Biochemist: The target is DNA gyrase subunit A from Pseudonocardia, possibly just one domain.
Its sequence is MRPEGPQFSPEEHAEQLRLARERLAQLESLDLALGRWREVVEAIAASANRAEAVAALRGLLGVDENGAHSIVQLQWARLTRDTVGHIRQEIEEIRRDIDQLGG
The binder is a nanobody, starting as QVQLQESGGGLVQPGGSLRLSCAASGLTSSTKYLGWFRQAPGKEREFVAMISRGSGVADYADSVKGRFTISRDNGKNTVYLQMDSLKPEDTAVYYCAAGTRSAVYFYYAQFIDSWGQGTQVTVSS

A model of the two together, with the target as the first chain:
């Protein structure tokens, strides 16, 4: 069970690192929102439209626009403890991949 | 044995919409991601979208963000790709894909473990 990534080409390596960092930021935004889900629901419900909700969540949680959009699209079924657990596992997994990619 | 069957392709005008489906069978606990790639004539197969089987969190190629939405049917392991605001450059054969590795590997075709046979999407005036 040695944690070795397969060989990426130099072009793939740089792009994979960029993509991995973007996905990490998204997952961390979702994890934060799920931990404060009552505040998130209240902020969305108080907003007149989606654009206001995105802006409110950026202010409330300090997340970027991509993170805020991901949170607004969050399905209620994702509040379960299994889903939160999977998100945290995926965060840890991608952090290891970023380390292996030299990031 | 993982088997993937795509459907829903067709001919559509620019600005139109299509919804692709992928029926997956034989998935094991080692299958972590499902998603879509596409291949235009004369080009390599490129990543379009993925969704985690565990978290349900999706990701998209930059060229389709905001226009395409990947989703899944929790009970049937069916994956969907809703394609809105279609452009001629979206013309391609679309392939359902299944991966057993972490998300960073799903972005490139050489690391995909299983493929469907593909469904043609043509966007033309």
């Amino acid at each position: 069970m040695r944690p070795e990534g397969p060989q990426f080409s130099p072009e793939e390596h740089a792009e994979q690192l960029r993509l991995a960092r973007e996905r990490l930021a998204q997952l961390e935004s979702l994890d934060l929102a799920l931990g404060r889900w009552r505040e998130v629901v209240e902020a969305i419900a108080a907003s007149a439209n989606r654009a206001e909700a995105v802006a409110a969540l950026r202010g409330l949680l300090g997340v970027d626009e991509n993170g805020a959009h991901s949170i607004v699209q969050l399905q209620w079924a994702r509040l379960t403890r299994d889903t939160v657990g999977h998100i945290r596992q995926e965060i840890e997994e991608i952090r290891r991949d970023i380390d292996q990619l030299g990031g | 044995q993982v088997q993937l069957q795509e459907s829903g392709g067709g001919l559509v005008q620019p600005g139109g919409s299509l919804r692709l489906s992928c029926a997956a069978s034989g998935l094991t606990s080692s299958t972590k991601y499902l998603g879509w790639f596409r291949q235009a004539p004369g080009k390599e197969r490129e990543f379009v979208a993925m969704i985690s089987r565990g978290s349900g969190v999706a990701d998209y190629a930059d060229s389709v963000k905001g226009r395409f939405t990947i989703s899944r049917d929790n009970g049937k392991n069916t994956v969907y790709l809703q394609m809105d605001s279609l452009k001629p450059e979206d013309t391609a054969v679309y392939y359902c894909a299944a991966g057993t590795r972490s998300a960073v590997y799903f972005y490139y075709a050489q690391f995909i473990d299983s493929w469907g046979q593909g469904t043609q999407v043509t966007v033309s005036s």
What is the site like?

Structural biologist: It is mostly helical, mixing charged and hydrophobic side chains. Every structure and binding effect here is a prediction from evaluating modelled interfaces, not a measurement. Numbering runs sequentially along each chain, without an antibody scheme, and mutations are always in the binder.

Biochemist: Are R to F at position 101 and Y to I at position 107 expected to weaken binding?

Structural biologist: Yes, much weaker binding is predicted. In CDR3, R101 only grazes the target's P6, while Y107 packs against its Q16 and L19. The variant has no reliable pose; losing that ring may matter, but the two mutations cannot be separated.

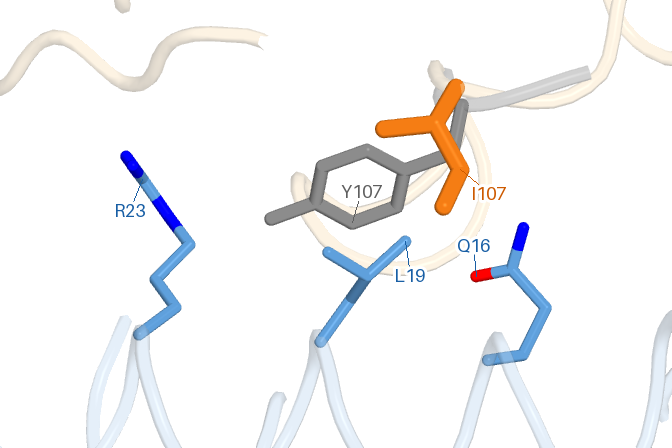
Y to I at position 107, overlaid on the parent pose near target Q16, L19 and R23, with the old side chain gray, the new orange and the target blue. In every panel, a dashed line is a polar contact in that particular model; a bond that most other predictions lack is treated as absent in the text.

Biochemist: Which way does predicted binding move with G to R at position 56 and Y to D at position 108?

Structural biologist: Sharply downward in the prediction, with no dependable pose. G56, in CDR2, lies near the target's R78, and Y108 rests on its E12 and Q16. Both mutations could bring like charges together.

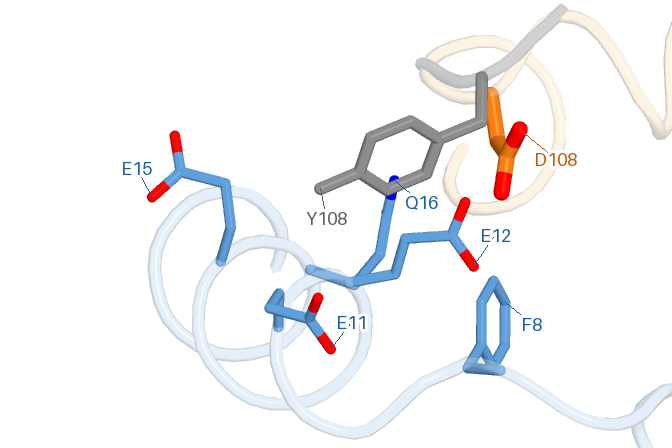
Y to D at position 108, overlaid on the parent pose near target E12 and Q16.

Biochemist: Do S to G at position 55, D to L at position 59 and Y to R at position 108 destabilize the association?

Structural biologist: Yes, greatly, as modelled. S55 packs against the target's H86 and I87 and hydrogen-bonds to its E90, while D59 hardly reaches its R23. Losing the serine hydroxyl is a plausible cause, but no convincing pose emerges to show it.

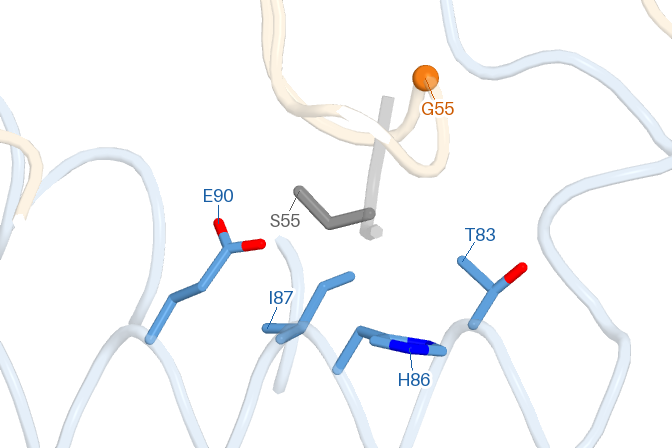
S to G at position 55, overlaid on the parent pose near target H86, I87 and E90.

Biochemist: How would the binder fare with G to T at position 54, Q to K at position 110 and F to L at position 111?

Structural biologist: Likely on par with the parent sequence, which stays. T54 adds contact with the target's H86 and E90, K110 turns a hydrogen bond to its E12 into a salt bridge, and L111 keeps the packing on its P6 and F8. The binder's V104 leaves target I94, perhaps offsetting the gains.

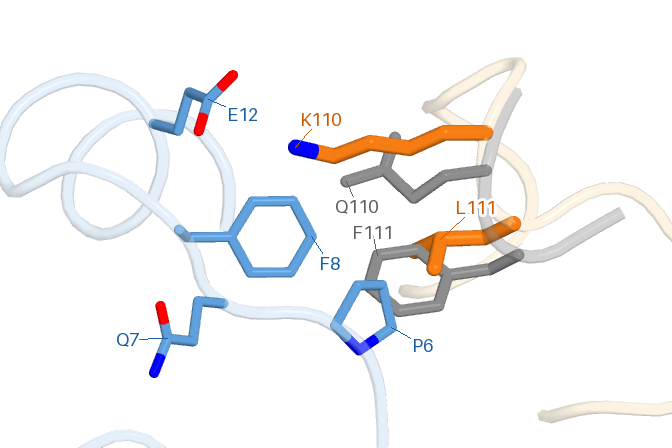
Q to K at position 110 and F to L at position 111, near target P6, F8 and E12.

Biochemist: Is weaker binding predicted for Y to F at position 107, Q to R at position 110 and F to W at position 111?

Structural biologist: No, better binding is predicted, and this becomes the parent sequence. F107 stays on the target's L19 and W111 on the target's F8. R110 forms a salt bridge with target E12, packs against F8 and hydrogen-bonds to the Q7 backbone, while the binder's D59 pairs with target R23. The added charge pairing may help.

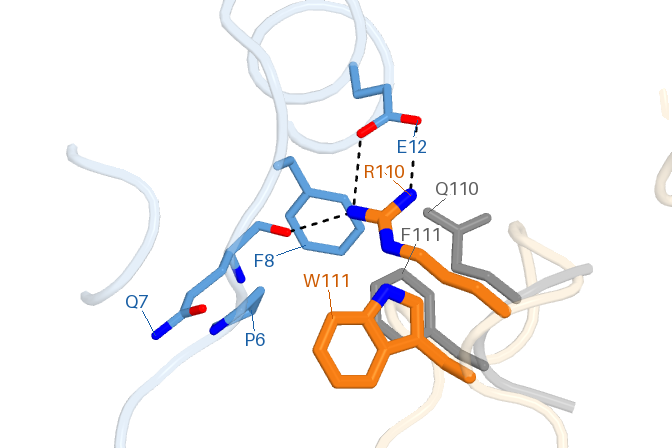
Q to R at position 110 and F to W at position 111, near target Q7, F8 and E12.

Biochemist: What direction do you predict for S to I at position 102, Y to L at position 105 and W to L at position 111?

Structural biologist: Steeply downward. I102 cannot make serine's hydrogen bond to the target's D97, L105 lets go of target P6, and the binder's K32 loses its salt bridge to target E93. L111 still reaches target F8 and was tolerated earlier, so I suspect the other two.

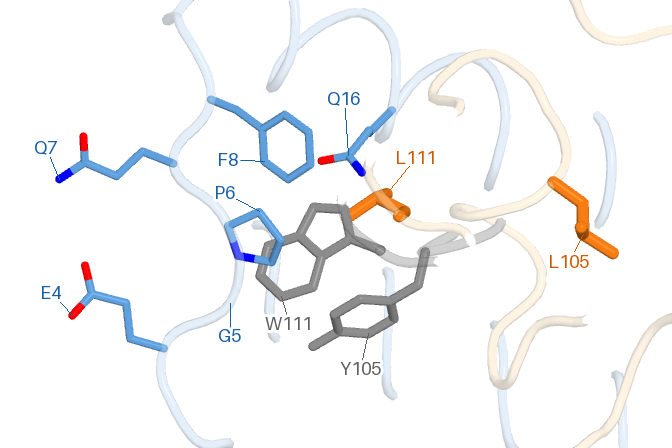
Y to L at position 105 and W to L at position 111, near target P6 and F8.

Biochemist: Is the complex less stable with K to R at position 32 and Y to H at position 33?

Structural biologist: Yes, it is predicted to be. In CDR1, R32 preserves the salt bridge to the target's E93, but H33 loses tyrosine's hydrogen bond to that residue, perhaps because it is shorter.

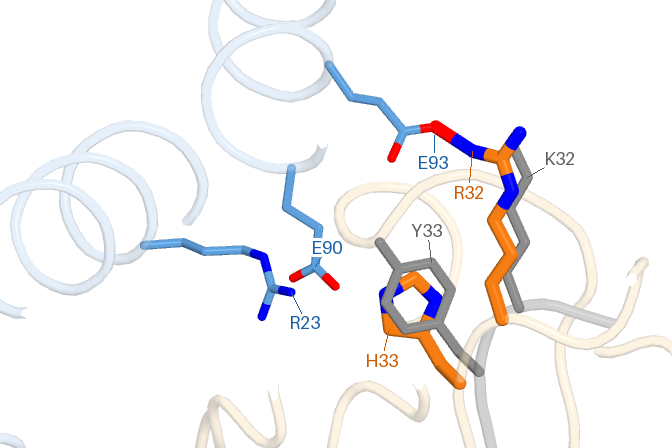
K to R at position 32 and Y to H at position 33, near target E90 and E93.

Biochemist: How would F to Y at position 107 with Y to F at position 108 compare?

Structural biologist: Likely level, so the parent sequence stands. Either ring at 107 covers the target's L19, and F108 stays on target Q16 while trading F8 for E12 and E15. Neither hydroxyl seems decisive.

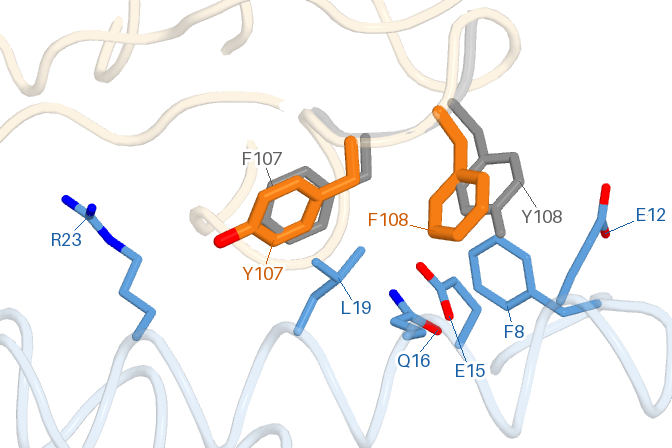
F to Y at position 107 and Y to F at position 108, near target E12, Q16 and L19.

Biochemist: Is the variant with G to T at position 54 and D to N at position 59 expected to bind less well?

Structural biologist: No, comparable binding is expected. T54 engages the target's H86 and E90, but neighboring S55 gives up some hold on I87 and E90. N59 exchanges the salt bridge with target R23 for hydrogen bonds to R23 and Q26. These look like even trades.

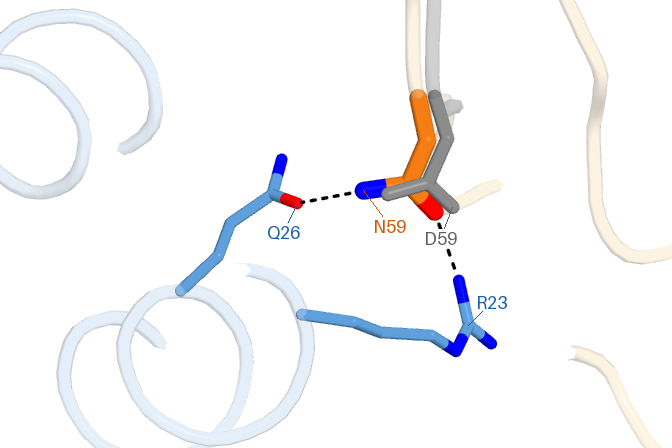
D to N at position 59, near target R23 and Q26.

Biochemist: Which way do G to I at position 54, V to L at position 104 and R to K at position 110 take computed binding?

Structural biologist: Downward, by prediction. I54 meets the target's H86, and L104 extends valine's packing to its I94 and L101. K110 keeps target E12 but loses Q7 and F8, and the binder's S55 leaves I87. Added packing apparently does not guarantee improvement.

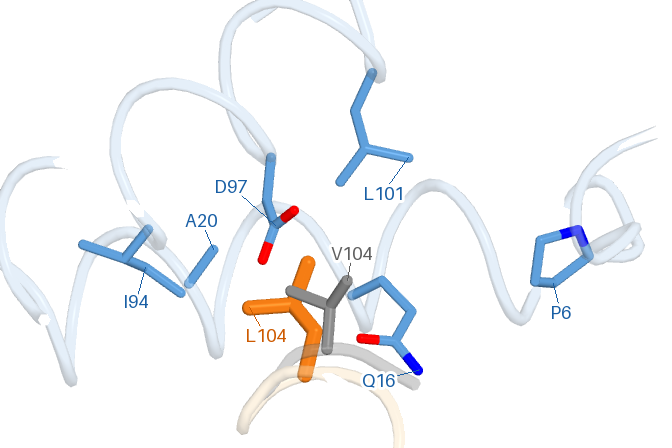
V to L at position 104, near target A20, I94, D97 and L101.

Biochemist: Do K to E at position 32 and S to K at position 55 loosen the association?

Structural biologist: Yes, severely in the model, leaving no trustworthy pose. E32 would face the target's E93 with a like charge, and lysine may crowd the spot where S55 contacts target R78, H86, I87 and E90.

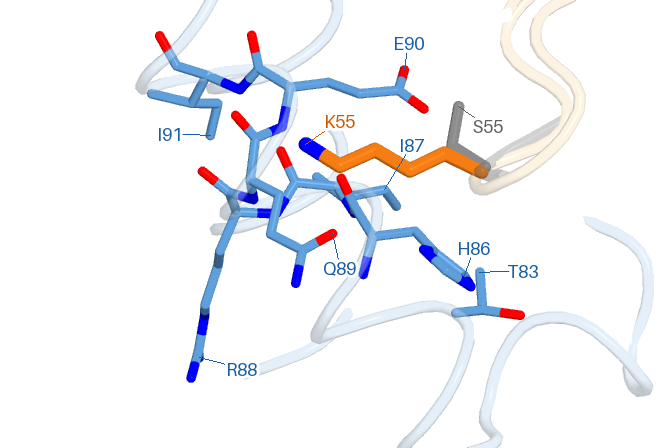
S to K at position 55, overlaid on the parent pose near target H86, I87 and E90.

Biochemist: Were the binder to carry V to I at position 57 and Y to R at position 108, how would it do?

Structural biologist: Likely better, and both mutations enter the parent sequence. V57 touches the target's L27, whereas I57 covers L27, L30 and I87, seemingly filling a hydrophobic patch. R108 retains packing on target F8 and Q16, adding a salt bridge to E12 and a hydrogen bond to Q16. Its earlier poor showing may reflect its companion mutations.

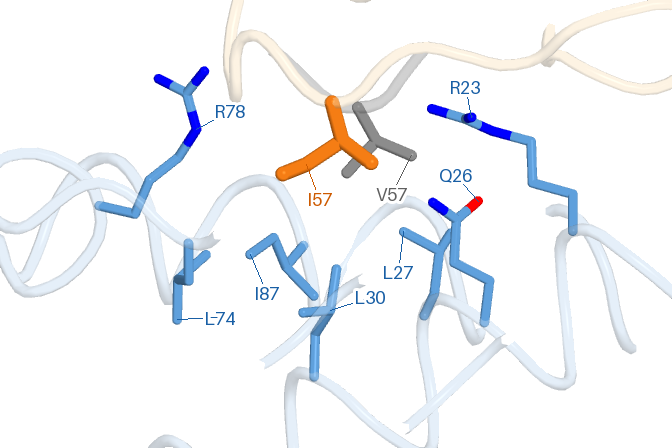
V to I at position 57, near target L27, L30 and I87.

Biochemist: Is weaker binding expected with S to F at position 55, S to K at position 102 and R to M at position 108?

Structural biologist: Yes, it is predicted to be far weaker, without a credible pose. The parent's S55 backbone bonds to the target's R78, S102 to its D97, and R108 pairs with its E12. Bulk replacing the serines or the lost charge could each be responsible.

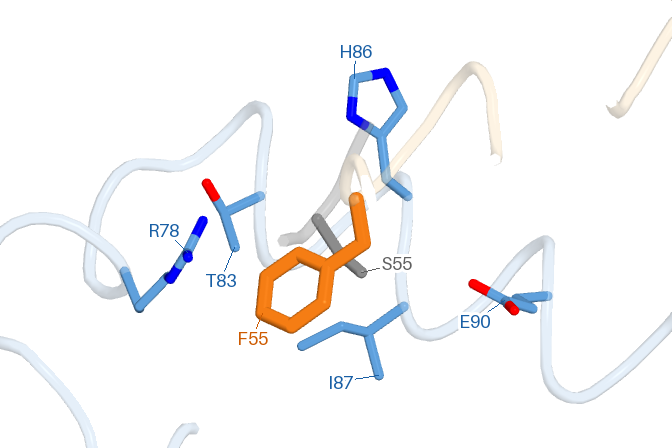
S to F at position 55, near target R78, H86 and E90.

Biochemist: What is the direction for I to Q at position 57, A to L at position 58 and R to Q at position 101?

Structural biologist: Strongly downward, as computed, and the pose is uncertain. Q101 removes a like charge near the target's R2, but Q57 puts a polar group on its hydrophobic patch, and L58 adds bulk where the binder's backbone bonds to target R23.

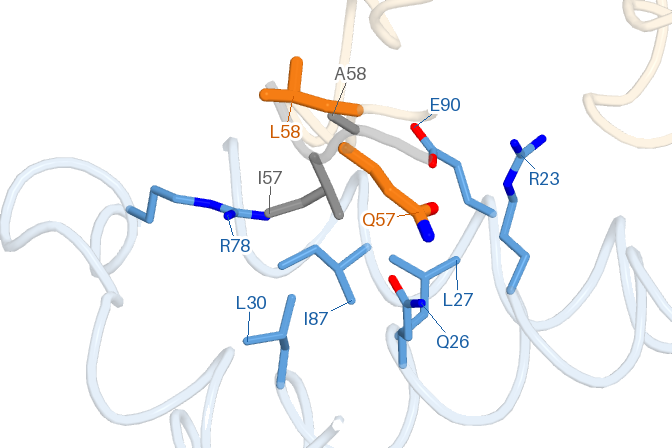
I to Q at position 57 and A to L at position 58, near target R23, L27 and L30.

Biochemist: Do Y to F at position 105 and W to H at position 111 make the complex less stable?

Structural biologist: No, it is predicted to be more stable, giving a new parent sequence. Y105 only skims the target, whereas F105 packs against its D97 and L101, and the binder's A103 gains target I94. H111 relinquishes tryptophan's contact with target R2. Closer nonpolar packing may outweigh that and the loss of K32's salt bridge.

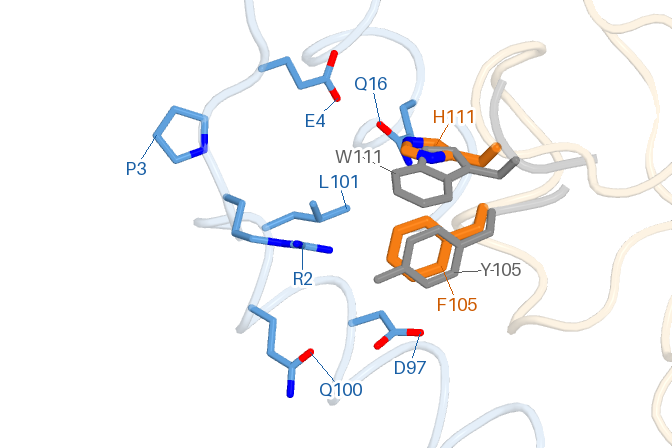
Y to F at position 105 and W to H at position 111, near target R2, D97 and L101.

Biochemist: How would G to D at position 54 and F to R at position 107 fare?

Structural biologist: Likely much worse. D54 touches the target's H86, but where F107 spans its Q16, L19, A20 and R23, arginine keeps only L19. The binder's D59, D62 and K65 also lose their salt bridges. A charged side chain probably suits the ring's seat poorly.

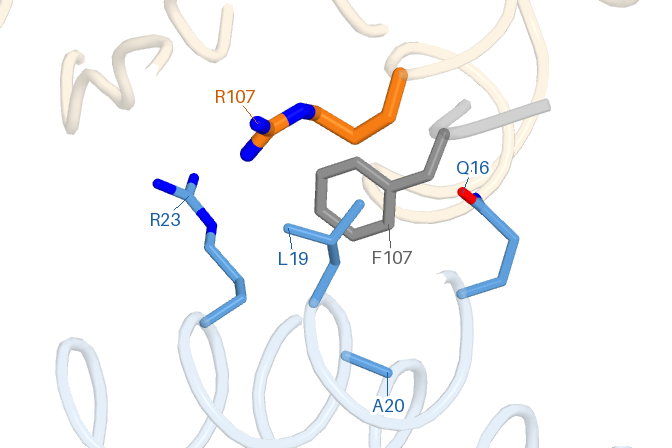
F to R at position 107, near target Q16, L19, A20 and R23.

Biochemist: Is poorer binding predicted for D to L at position 59 and R to L at position 110?

Structural biologist: No, similar binding is expected, and the parent sequence is kept. Salt bridges to the target's R23 and E4 disappear, but L59 packs against its E22 and R23, and the binder's A58 backbone bonds to target Q26. Neither bridge appears essential here.

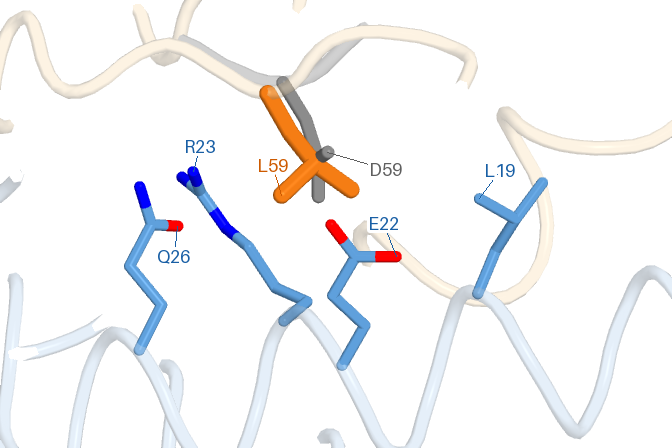
D to L at position 59, near target E22, R23 and Q26.

Biochemist: Where does modelled binding go with S to R at position 52 and S to R at position 102?

Structural biologist: Far down in the prediction, with no settled pose. S52 sits near the target's R23 and E90, and S102 contacts its E93 and D97. Despite the acidic neighbors, arginine may be too large.

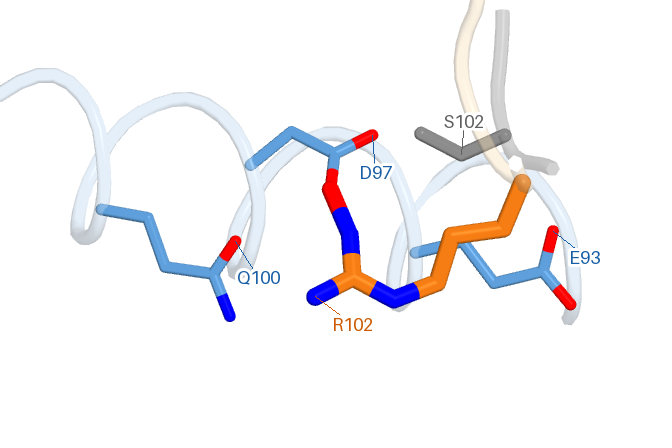
S to R at position 102, near target E93 and D97.

Biochemist: Is the association less stable with G to E at position 54, V to L at position 104 and F to G at position 107?

Structural biologist: Yes, much less, as modelled. E54 touches the target's H86, but the pose shifts: L104 and G107 lose their hold around target Q16 and A20, and S102 leaves target D97. Removing the ring plausibly unseats CDR3.

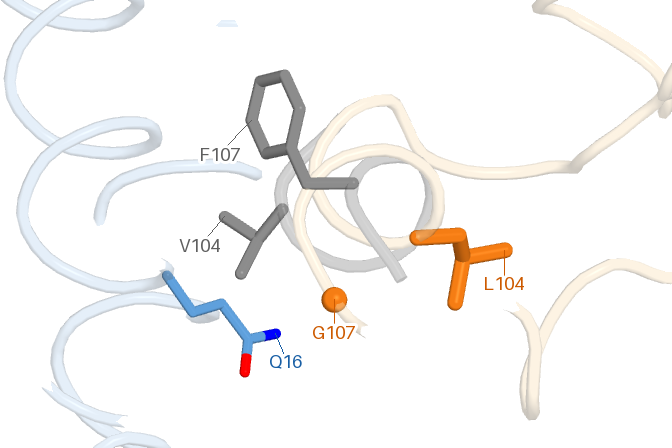
V to L at position 104 and F to G at position 107 near target Q16, with the old binder overlaid on the new pose.

Biochemist: Which design comes out best overall?

Structural biologist: The one from round 15, carrying I57, F105, F107, R108, R110 and H111. It has a confidently modelled interface and is predicted to bind far better than the start.
Its sequence is QVQLQESGGGLVQPGGSLRLSCAASGLTSSTKYLGWFRQAPGKEREFVAMISRGSGIADYADSVKGRFTISRDNGKNTVYLQMDSLKPEDTAVYYCAAGTRSAVFFFRARHIDSWGQGTQVTVSS

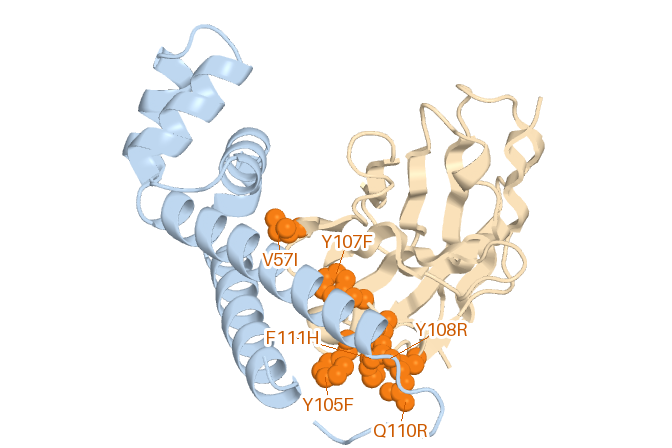
The final complex, with the target pale blue, the binder pale orange and side chains that differ from the start as orange spheres.

Biochemist: So what does this target want from a binder?

Structural biologist: The predictions favor hydrophobic packing with charge pairs around it. That means I57 on the target's L27 and L30, V104 against its A20 and I94, F105 on its D97 and L101, and an aromatic ring at 107 over its L19. The binder's R108 complements target E4 and E12, Y33 hydrogen-bonds to target E90, and framework D62 and K65 pair with target R18 and E22. Positions 59, 110 and 111 look more permissive.

Mutations came in groups, so individual contributions remain inferences. Still, the predictions favor keeping small, polar serines at 55 and 102, and avoiding a nonaromatic residue at 107, leucine at 104, glutamine at 57 and acidic residues at 32, 54 or 108.